A glutamate stood out on one loop of the target, a flavin reductase-like domain-containing protein from Bacilli. The starting binder, a nanobody of 116 residues, met it with an aromatic ring, a hydroxyl and a positive charge.

Target sequence: MISLDPTTMGERENYKFLTGTIVPRPIAIVSSISNEGVVNIAPFSYFTIVSANPPMIAVSVQRRDGHKKDTSQNILDSREFVVHITDELNAVDANQTAAELPSNVSELEVSDFKLTESETVRVPGITNAKVRMECTLSKAIPLGGQVADDASCDLIIGNITRYHIDESIYENGRINIDELRPVSRLAGNQYMKLGEKFILERPK

Starting nanobody: EVQLVESGGGLVQAGGSLRLSCAASGSTSDMVMTGWYRQAPGKQRVVVASIWSSGRTFYSNSVKGRFTISRDNAKNTVYLQMNSLKPEDTAVYYCWLLLYTITYYWGQGTQVTVSS

The two are predicted to dock like this:
């Protein structure tokens, strides 16, 4: 057993430890919209369920060079976003949306996503996902600093206002996970498909 | 390809009304959303109203209850009816259109000036 003190490790070393040990991570493809009406699409693997009642999720959005990503700023401004489940069919396009592009470069040049209308929010969803969740902002918490301006991340907590799921994978409230074909993030550029499943009965 | 041309701007007294039009040339059958944003001198531009292909609308808080967005599909035209105009509504108004392929089109803008 090796004991490591994170205060003696740099940011890169802590990142490698966290992303190498907290695996497999589900990946949220998040759409958001700017005050100018510009749709942003980006993937995040710091993603989890917060609550089933009320239905809530969380995405931790890391800042870049001390600045909020467009996703965080758009969500703070509009208070709405859409979360999509990453699967084998959309994973490559999701990865392309993580590219750092000049503002004058169309996302169509790097991804094959198509938009669809949302029912409860003004932020479009994407049709390239079998599952999406329309969300309103519950809280946005700047973390890792003394004040909001020196934070290292923004923890975005959303209230789910609508589920959308492909009817071919949904029956009687159950999801066919083999047809969902979810993709998870591992360390670095590695990803994982759904592996072997097994059942553990809950103890009585 | 789509080109957007705004019209209907001008000078109006506070409390007055204007109707902006945005005519689209080309096919808009693949539209997911269209709308209007404005930019006042020295200010950031902001969307004031938008309309989904389904007809569902959004208004910013600053114009809600005073502005109405509507669409005439036969004419490929979106309208912004602006009532109870205030000096702070003075801006260049631009229409925009978004296709489901994440393709944007923007108009050239039309000036709206509301005098006190």
């Amino acid at each position: 057993m090796i004991s490591l003190d994170p205060t003696t490790m740099g940011e890169r070393e802590n990142y490698k430890f966290l992303t190498g040990t907290i695996v497999p991570r589900p990946i949220a493809i998040v759409s958001s919209i700017s005050n100018e009406g510009v749709v942003n699409i980006a993937p995040f693997s710091y993603f989890t369920i917060v609550s089933a009642n009320p239905p809530m999720i969380a995405v931790s959005v890391q800042r870049r060079d001390g600045h909020k990503k467009d996703t965080s700023q758009n969500i703070l401004d509009s208070r709405e976003f859409v979360v999509h489940i990453t699967d084998e069919l959309n994973a490559v396009d999701a990865n392309q949306t993580a590219a750092e592009l000049p503002s004058n470069v169309s996302e169509l040049e790097v991804s094959d996503f198509k938009l669809t209308e949302s029912e409860t929010v003004r932020v479009p969803g994407i049709t390239n996902a079998k599952v999406r969740m329309e969300c309103t902002l519950s809280k946005a918490i700047p973390l890792g600093g003394q004040v909001a301006d020196d934070a290292s991340c923004d923890l975005i907590i959303g209230n789910i206002t609508r589920y959308h799921i492909d009817e071919s994978i949904y029956e009687n409230g159950r999801i066919n996970i083999d047809e969902l074909r979810p993709v998870s993030r591992l360390a670095g550029n590695q990803y994982m498909k759904l592996g072997e499943k097994f059942i553990l009965e809950r103890p009585k | 390809e789509v080109q957007l041309v705004e019209s209907g701007g001008g000078l109006v007294q506070a409390g007055g009304s204007l109707r902006l039009s945005c005519a689209a040339s080309g096919s808009t059958s693949d539209m997911v959303m269209t709308g209007w944003y404005r930019q006042a001198p020295g200010k950031q531009r902001v969307v004031v109203a938008s309309i989904w292909s389904s007809g569902r609308t959004f208004y910013s808080n600053s114009v809600k209850g005073r502005f109405t967005i509507s669409r005439d599909n036969a004419k490929n035209t979106v309208y912004l009816q602006m009532n109870s105009l205030k000096p702070e509504d003075t801006a260049v108004y631009y229409c925009w259109l978004l296709l489901y392929t994440i393709t944007y089109y923007w108009g050239q803008g039309t000036q709206v000036t509301v005098s006190s």

All structures here were modelled, and every effect on binding was an estimate that no experiment had checked. Numbering ran sequentially along each chain, following no antibody scheme.

That glutamate was the target's Glu117, and the nanobody's CDR2 loop gathered around it. CDR1 and CDR3 lay against the target's Leu115, while the framework reached the target's Asn35 and Glu36. Each mutant was made from the best design so far, the incumbent, and compared with it.

## Mutant 1

The first swap put proline in place of Trp52, a CDR2 residue resting against the target's Glu117, Arg122 and Pro124. The predicted effect was strongly negative, and the starting design stayed. No reliable pose emerged. Proline probably removed a broad packing surface, and may also have distorted the backbone.

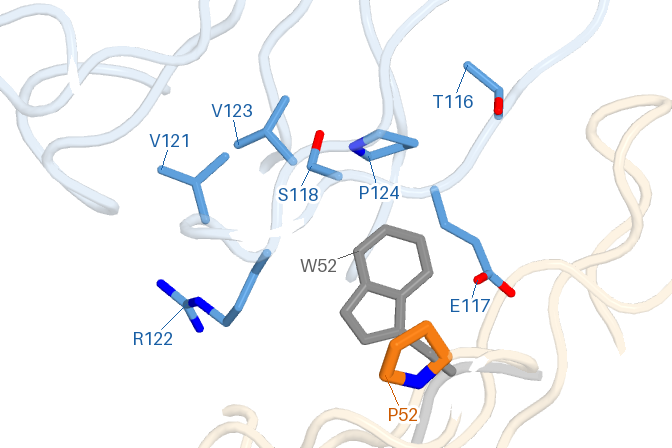
Proline (orange) in place of Trp52 (gray), with target residues in blue, including Glu117, Arg122 and Pro124. Throughout, dashed lines are the polar contacts of just the one model drawn; some don't hold up in repeat predictions, and the text doesn't count them.

## Mutant 2

Next came arginine in place of Ser54 and methionine in place of Thr101. The serine had hydrogen-bonded to the target's Glu117, and the threonine had touched its Leu108 and Lys114. Computed binding went down sharply, and neither swap was kept. The nanobody could not be placed with confidence. Either longer side chain might have crowded the interface.

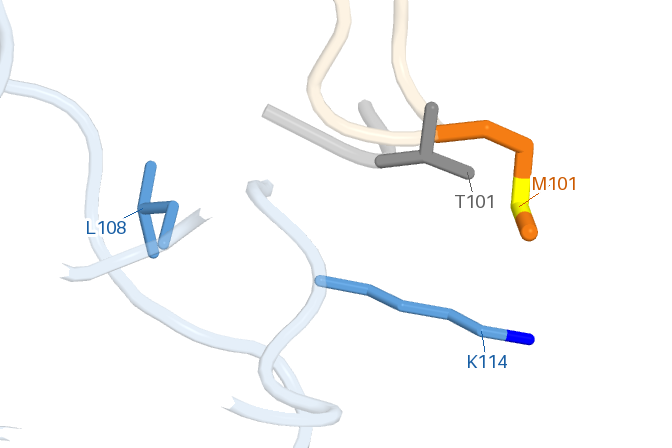
Methionine in place of Thr101, beside target Leu108 and Lys114.

## Mutant 3

This mutant had threonine in place of Ser53, valine in place of Thr101 and leucine in place of Ile102. On the target, the serine had grazed Glu117, the old threonine had met Leu108 and Lys114, and the isoleucine had met Phe113 and Leu115. The set was predicted to weaken binding and was dropped. Thr53 still grazed the glutamate, but Val101 hardly reached target Lys114, and Leu102 turned to target Ser106 and Leu108. Looser CDR3 packing was a plausible cause.

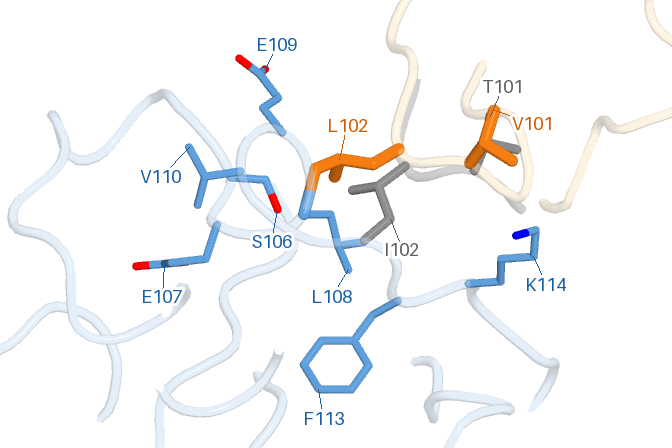
Leucine in place of Ile102 and valine in place of Thr101, near target Ser106, Leu108, Phe113 and Lys114.

## Mutant 4

CDR3 received isoleucine in place of Leu98, tyrosine in place of Leu99 and phenylalanine in place of Tyr104. Leu98 had pressed against target Leu115, which Leu99 only brushed. Tyr104 had touched target Val38 and hydrogen-bonded to the backbone of target Gly37 and Val39. The predicted effect was large and negative, so the incumbent stood. With no trustworthy pose, altered packing and the missing hydroxyl both remained possible explanations.

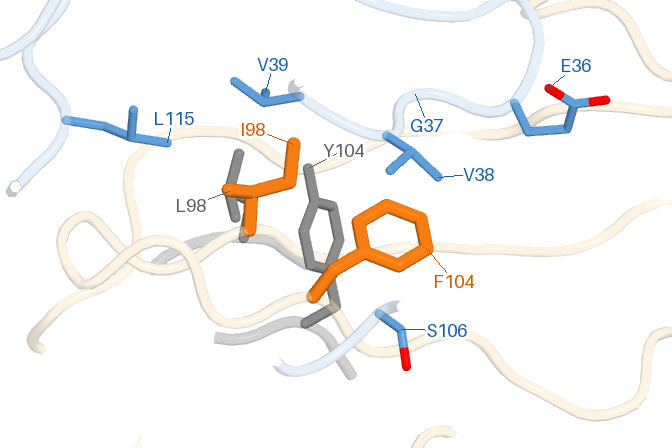
Phenylalanine in place of Tyr104 and isoleucine in place of Leu98, with target Gly37, Val38, Val39 and Leu115.

## Mutant 5

Here the swaps were tyrosine in place of Leu98, glutamate in place of Tyr100 and tyrosine in place of Ile102. Both aliphatic residues had contacted target Leu115, the isoleucine also reaching target Phe113. Tyr100 had leaned on target Lys114 and shared a backbone hydrogen bond with target Leu115. Computed binding went far down, and the mutant was discarded. Its pose was uncertain. The new rings may have been too bulky, or the acid repelled by target Glu117.

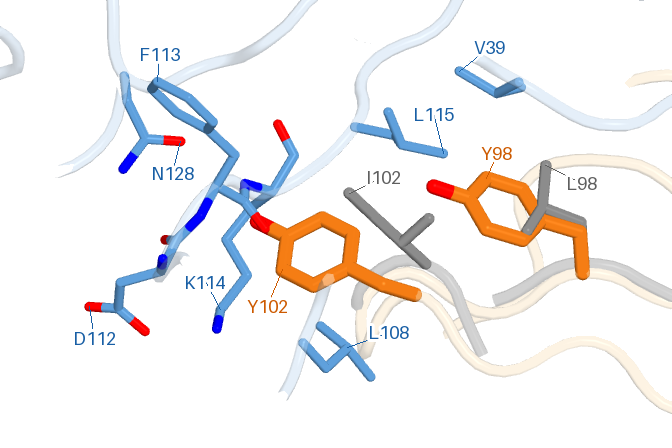
Tyrosines in place of Ile102 and Leu98, laid onto the incumbent's pose, near target Val39, Phe113 and Leu115.

## Mutant 6

Threonine in place of Ser54 added a methyl group to a residue hydrogen-bonded to target Glu117. This was predicted to weaken binding, and serine stayed. The threonine kept the bond and also pressed against the glutamate, but the binder's Val32 lost contact with target Thr116. The extra bulk perhaps nudged the neighboring loop out of position.

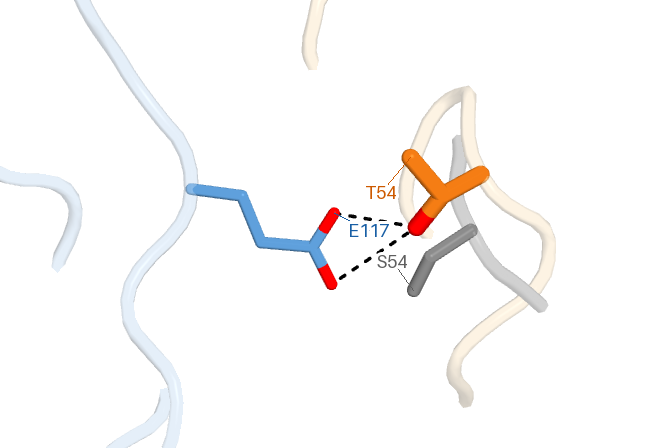
Threonine in place of Ser54, beside target Glu117.

## Mutant 7

In CDR1, alanine went in place of Val32, which had sat against target Leu115 and Thr116. The predicted effect was negative, and valine was retained. Alanine held no lasting contact. The binder's Trp52 parted from target Arg122, its Arg56 lost a salt bridge to target Glu117, and its Tyr100 shifted from target Lys114 to Leu115. The valine apparently helped seat the other loops.

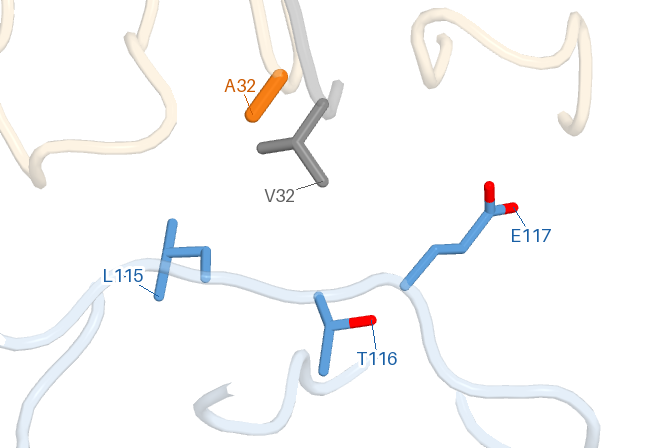
Alanine in place of Val32, facing target Leu115, Thr116 and Glu117.

## Mutant 8

Tyrosine was tried in place of Arg56. On the target, that arginine had formed a salt bridge with Glu117, touched Glu119 and hydrogen-bonded to the backbone of Ser118 and Val121. Computed binding went down steeply, leaving the incumbent unchanged. No convincing pose was found. A stiff, neutral ring presumably could not replace those polar links, and no other swap was there to compensate.

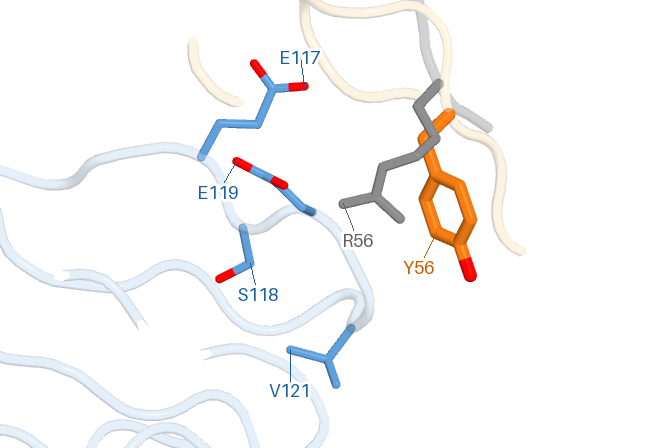
Tyrosine in place of Arg56, with target Glu117, Ser118, Glu119 and Val121.

## Mutant 9

Glutamine in place of Thr103 changed a CDR3 residue that only skimmed target Leu108. The predicted effect was roughly neutral, and the swap was not adopted. Glutamine found no steady partner, suggesting that this position contributed little to the interface.

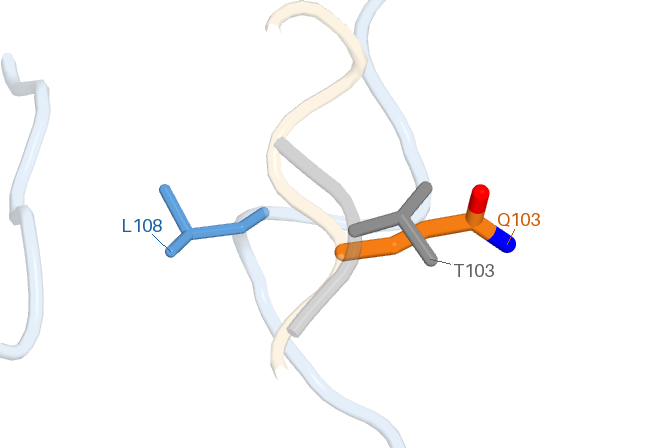
Glutamine in place of Thr103, near target Leu108.

## Mutant 10

Serine in place of Arg56 came with aspartate in place of Tyr100. The arginine had held target Glu117 and the nearby backbone, and the tyrosine had met target Lys114 and Leu115. The pair was predicted to weaken binding greatly and was set aside. There was no dependable pose to inspect, but losing a positive charge and adding a negative one probably suited this acidic loop poorly.

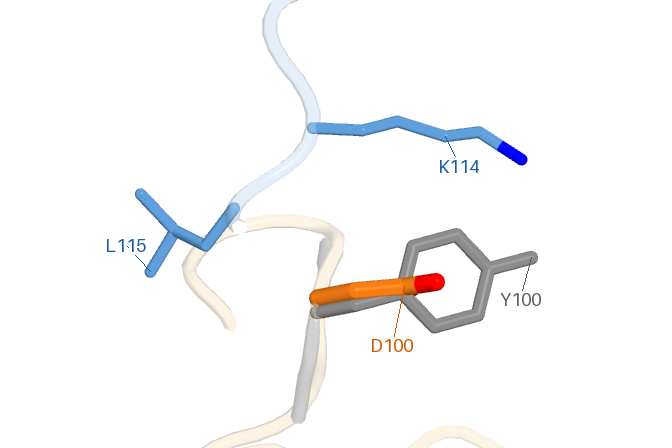
Aspartate in place of Tyr100, beside target Lys114 and Leu115.

## Mutant 11

This mutant carried leucine in place of Phe58, valine in place of Leu98 and threonine in place of Tyr104. The old residues had contacted the target at Arg122, Leu115 and Gly37 through Val39, respectively. Computed binding went down, and the incumbent remained. Leu58 still met the arginine, but Val98 and Thr104 scarcely reached their partners. The framework let go of target Glu36 and its backbone bond to target Asn35. New packing at target Asn35, Ser118 and Arg122 seemingly did not repay those losses.

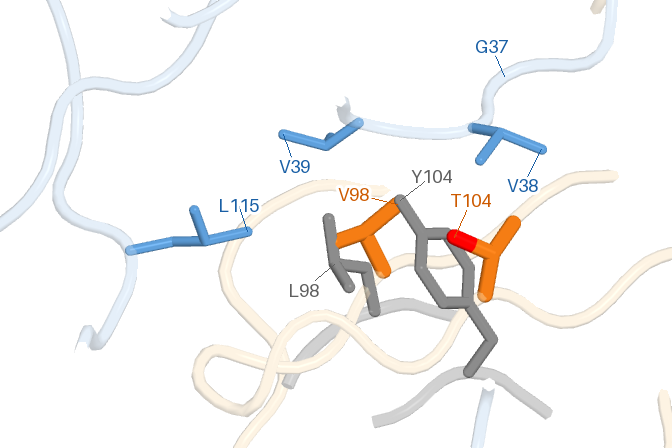
Threonine in place of Tyr104 and valine in place of Leu98, with target Gly37, Val38, Val39 and Leu115.

## Mutant 12

Methionine went in place of Tyr100, and serine in place of Tyr104. The first tyrosine had met target Lys114 and Leu115, and the second the target's stretch from Gly37 to Val39. The predicted effect was strongly positive, and this mutant became the incumbent.

Met100 preserved both the packing and the backbone bond, while Ser104 had no stable contact. The binder's Trp96 now lay against target Ile33 and Gly37, and its Trp52 reached target Ser118, as the framework released target Asn35 and Glu36. Shedding bulk may have let the nanobody settle differently, though neither swap could be credited alone.

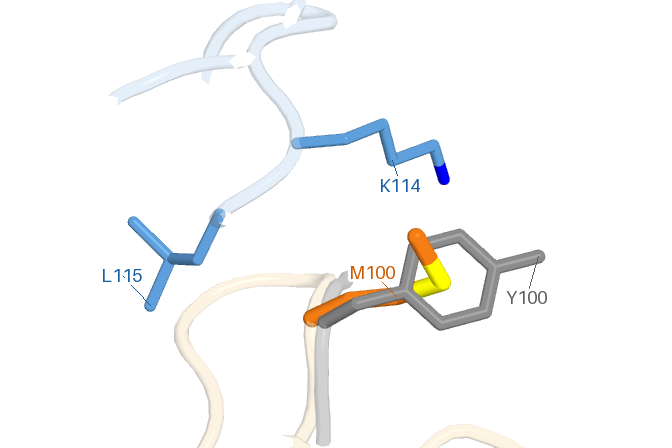
Methionine in place of Tyr100, beside target Lys114 and Leu115.

## Mutant 13

Arginine in place of Ser53 was paired with lysine in place of Arg56. The serine had brushed target Glu117. The old arginine had formed a salt bridge with it and, in this incumbent, bonded to the backbone of target Ser118 and Glu119. Computed binding stayed about level, so neither swap was carried forward. Lys56 kept those backbone bonds and bridged both glutamates, while Arg53 remained marginal. One positive side chain seemed able to stand in for another.

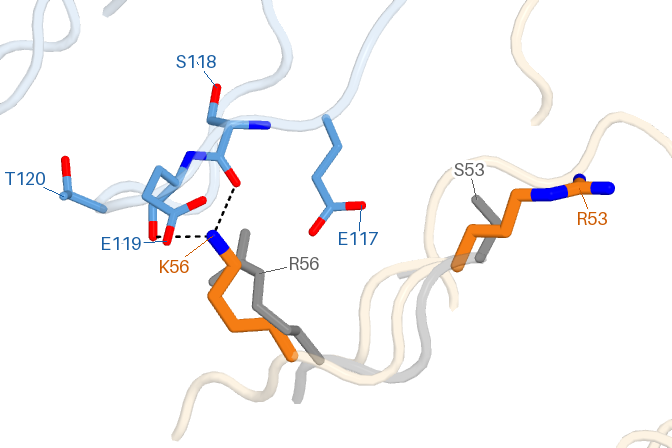
Lysine in place of Arg56 and arginine in place of Ser53, along target Glu117 through Thr120.

## Mutant 14

Asparagine was put in place of Leu98, which now nestled against target Val39 and Leu115. This single swap was predicted to weaken binding severely, and leucine stayed. No credible pose resulted. Asparagine, similar in size but polar, was probably a poor partner for that hydrophobic patch.

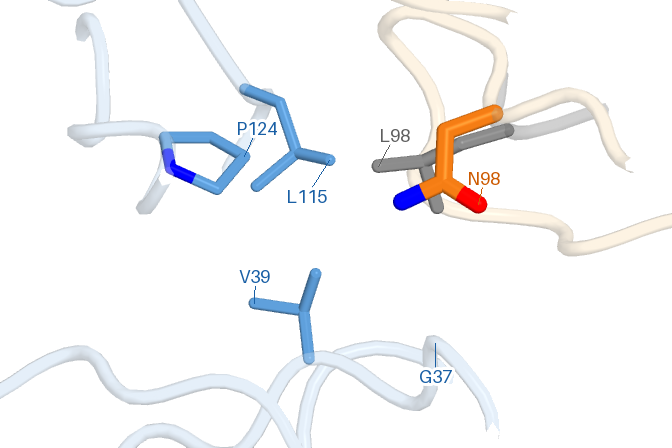
Asparagine in place of Leu98, among target Gly37, Val39, Leu115 and Pro124.

## Mutant 15

CDR2 took glycine in place of Ser53, which had grazed target Glu117, and valine in place of Phe58, which had rested on target Arg122. The predicted effect was about neutral, and the incumbent held. Gly53 remained peripheral and Val58 had no regular partner, while the binder's Ser54 gained a backbone hydrogen bond to the glutamate. Either the ring mattered little or the new bond offset its loss.

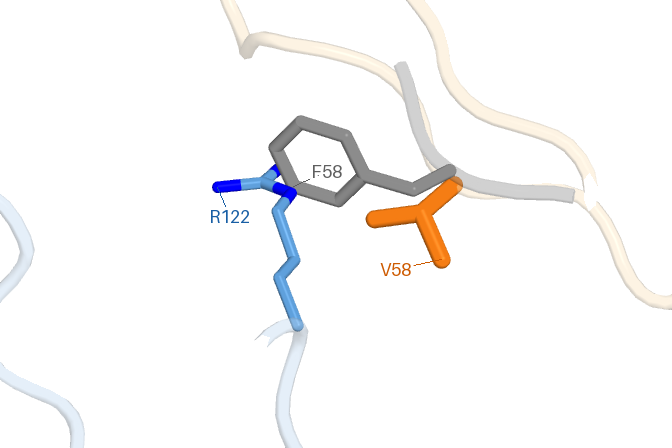
Valine in place of Phe58, beside target Arg122.

## Mutant 16

Glutamine went in place of Ile102, by then in contact with target Val39 and Leu115. Computed binding went up, giving a new incumbent. On the target, Gln102 kept Leu115 and traded Val39 for Leu108. No new hydrogen bond appeared, so the contacts did not clearly explain the gain. Perhaps its carbon chain packed while its amide stayed in water.

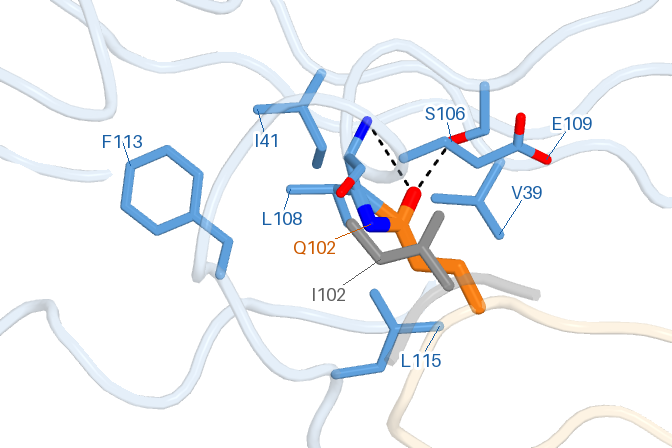
Glutamine in place of Ile102, near target Val39, Leu108 and Leu115.

## Mutant 17

Three swaps came together: phenylalanine in place of Trp52, isoleucine in place of Arg56 and arginine in place of Met100. On the target, the tryptophan had covered Glu117, Ser118, Arg122 and Pro124, the old arginine had held Glu117 through Glu119, and the methionine's backbone had bonded to Leu115. The combination was predicted to strengthen binding, and all three were kept.

Phe52 covered the same residues, while Ile56 touched only target Glu119. Arg100 retained the backbone bond, added another hydrogen bond to target Leu115's backbone and took over the salt bridge to target Glu117. CDR1 gained packing on target Leu115, Glu117 and Pro124, although the binder's Ser54 lost its hydrogen bond. Relocating the positive charge plausibly made Arg56 dispensable, but none of these swaps was tested alone.

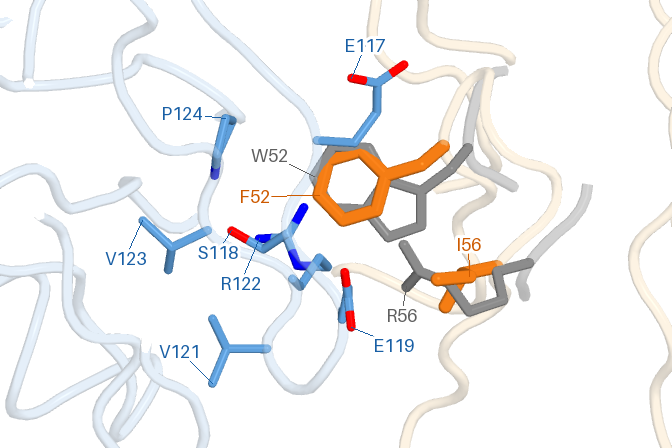
Phenylalanine in place of Trp52 and isoleucine in place of Arg56, with target Glu117, Glu119, Arg122 and Pro124.

## Mutant 18

Isoleucine in place of Gln102, which had been touching target Leu115, restored the original residue. The predicted effect was negative, and glutamine stayed. Ile102 reached both target Val39 and Leu115, but the binder's Met33 and Ser54 lost their packing on target Pro124 and Glu117, respectively. Glutamine had now been favored in two backgrounds, possibly because it let the other loops sit better.

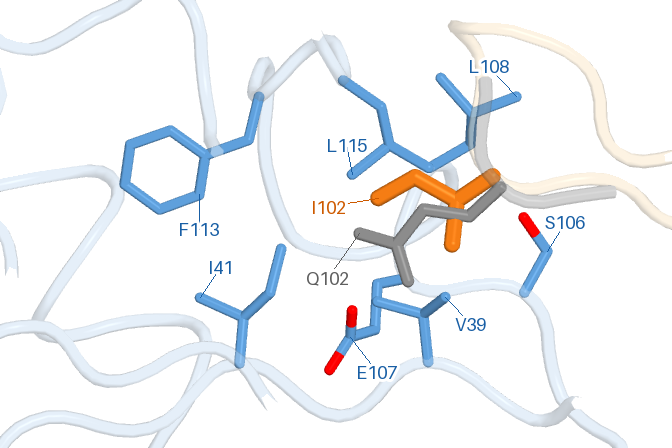
Isoleucine in place of Gln102, near target Val39, Leu108 and Leu115.

## What the predictions favored

The best design was mutant 17, predicted to bind far more strongly than the starting nanobody. It differed from the start by carrying Phe52, Ile56, Arg100, Gln102 and Ser104.

Final nanobody: EVQLVESGGGLVQAGGSLRLSCAASGSTSDMVMTGWYRQAPGKQRVVVASIFSSGITFYSNSVKGRFTISRDNAKNTVYLQMNSLKPEDTAVYYCWLLLRTQTSYWGQGTQVTVSS

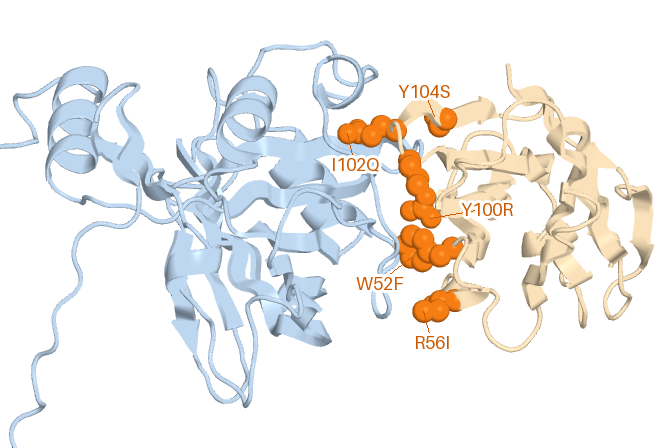
The final complex, with the target pale blue, the binder pale orange and the side chains that differed from the start as orange spheres.

The predictions favored hydrophobic packing around target Leu115, supplied by the binder's Val32 and Leu98, with glutamine preferred to isoleucine at neighboring position 102. They also favored a positive partner for target Glu117. Arginine or lysine served at binder position 56, as did arginine at 100, where the backbone also bonded to the target. Isoleucine at 56 was seen only alongside that relocated charge.

An aromatic ring at binder position 52 covered target Glu117, Arg122 and Pro124 in every incumbent, and a small serine suited position 54. Serine at 104 accompanied a fit that brought the binder's Trp96 against target Ile33 and Gly37, though its own contribution was never isolated. Binder positions 53, 58 and 103 appeared more forgiving.

The predictions went against proline at binder position 52, alanine at 32, extra bulk at 54, tyrosine at 56 and polar asparagine at 98. Acids at 100 also fared badly, although always in company with other swaps. Overall, the favored binder kept the target's leucine covered with nonpolar side chains and offered its glutamate both a ring and a positive charge.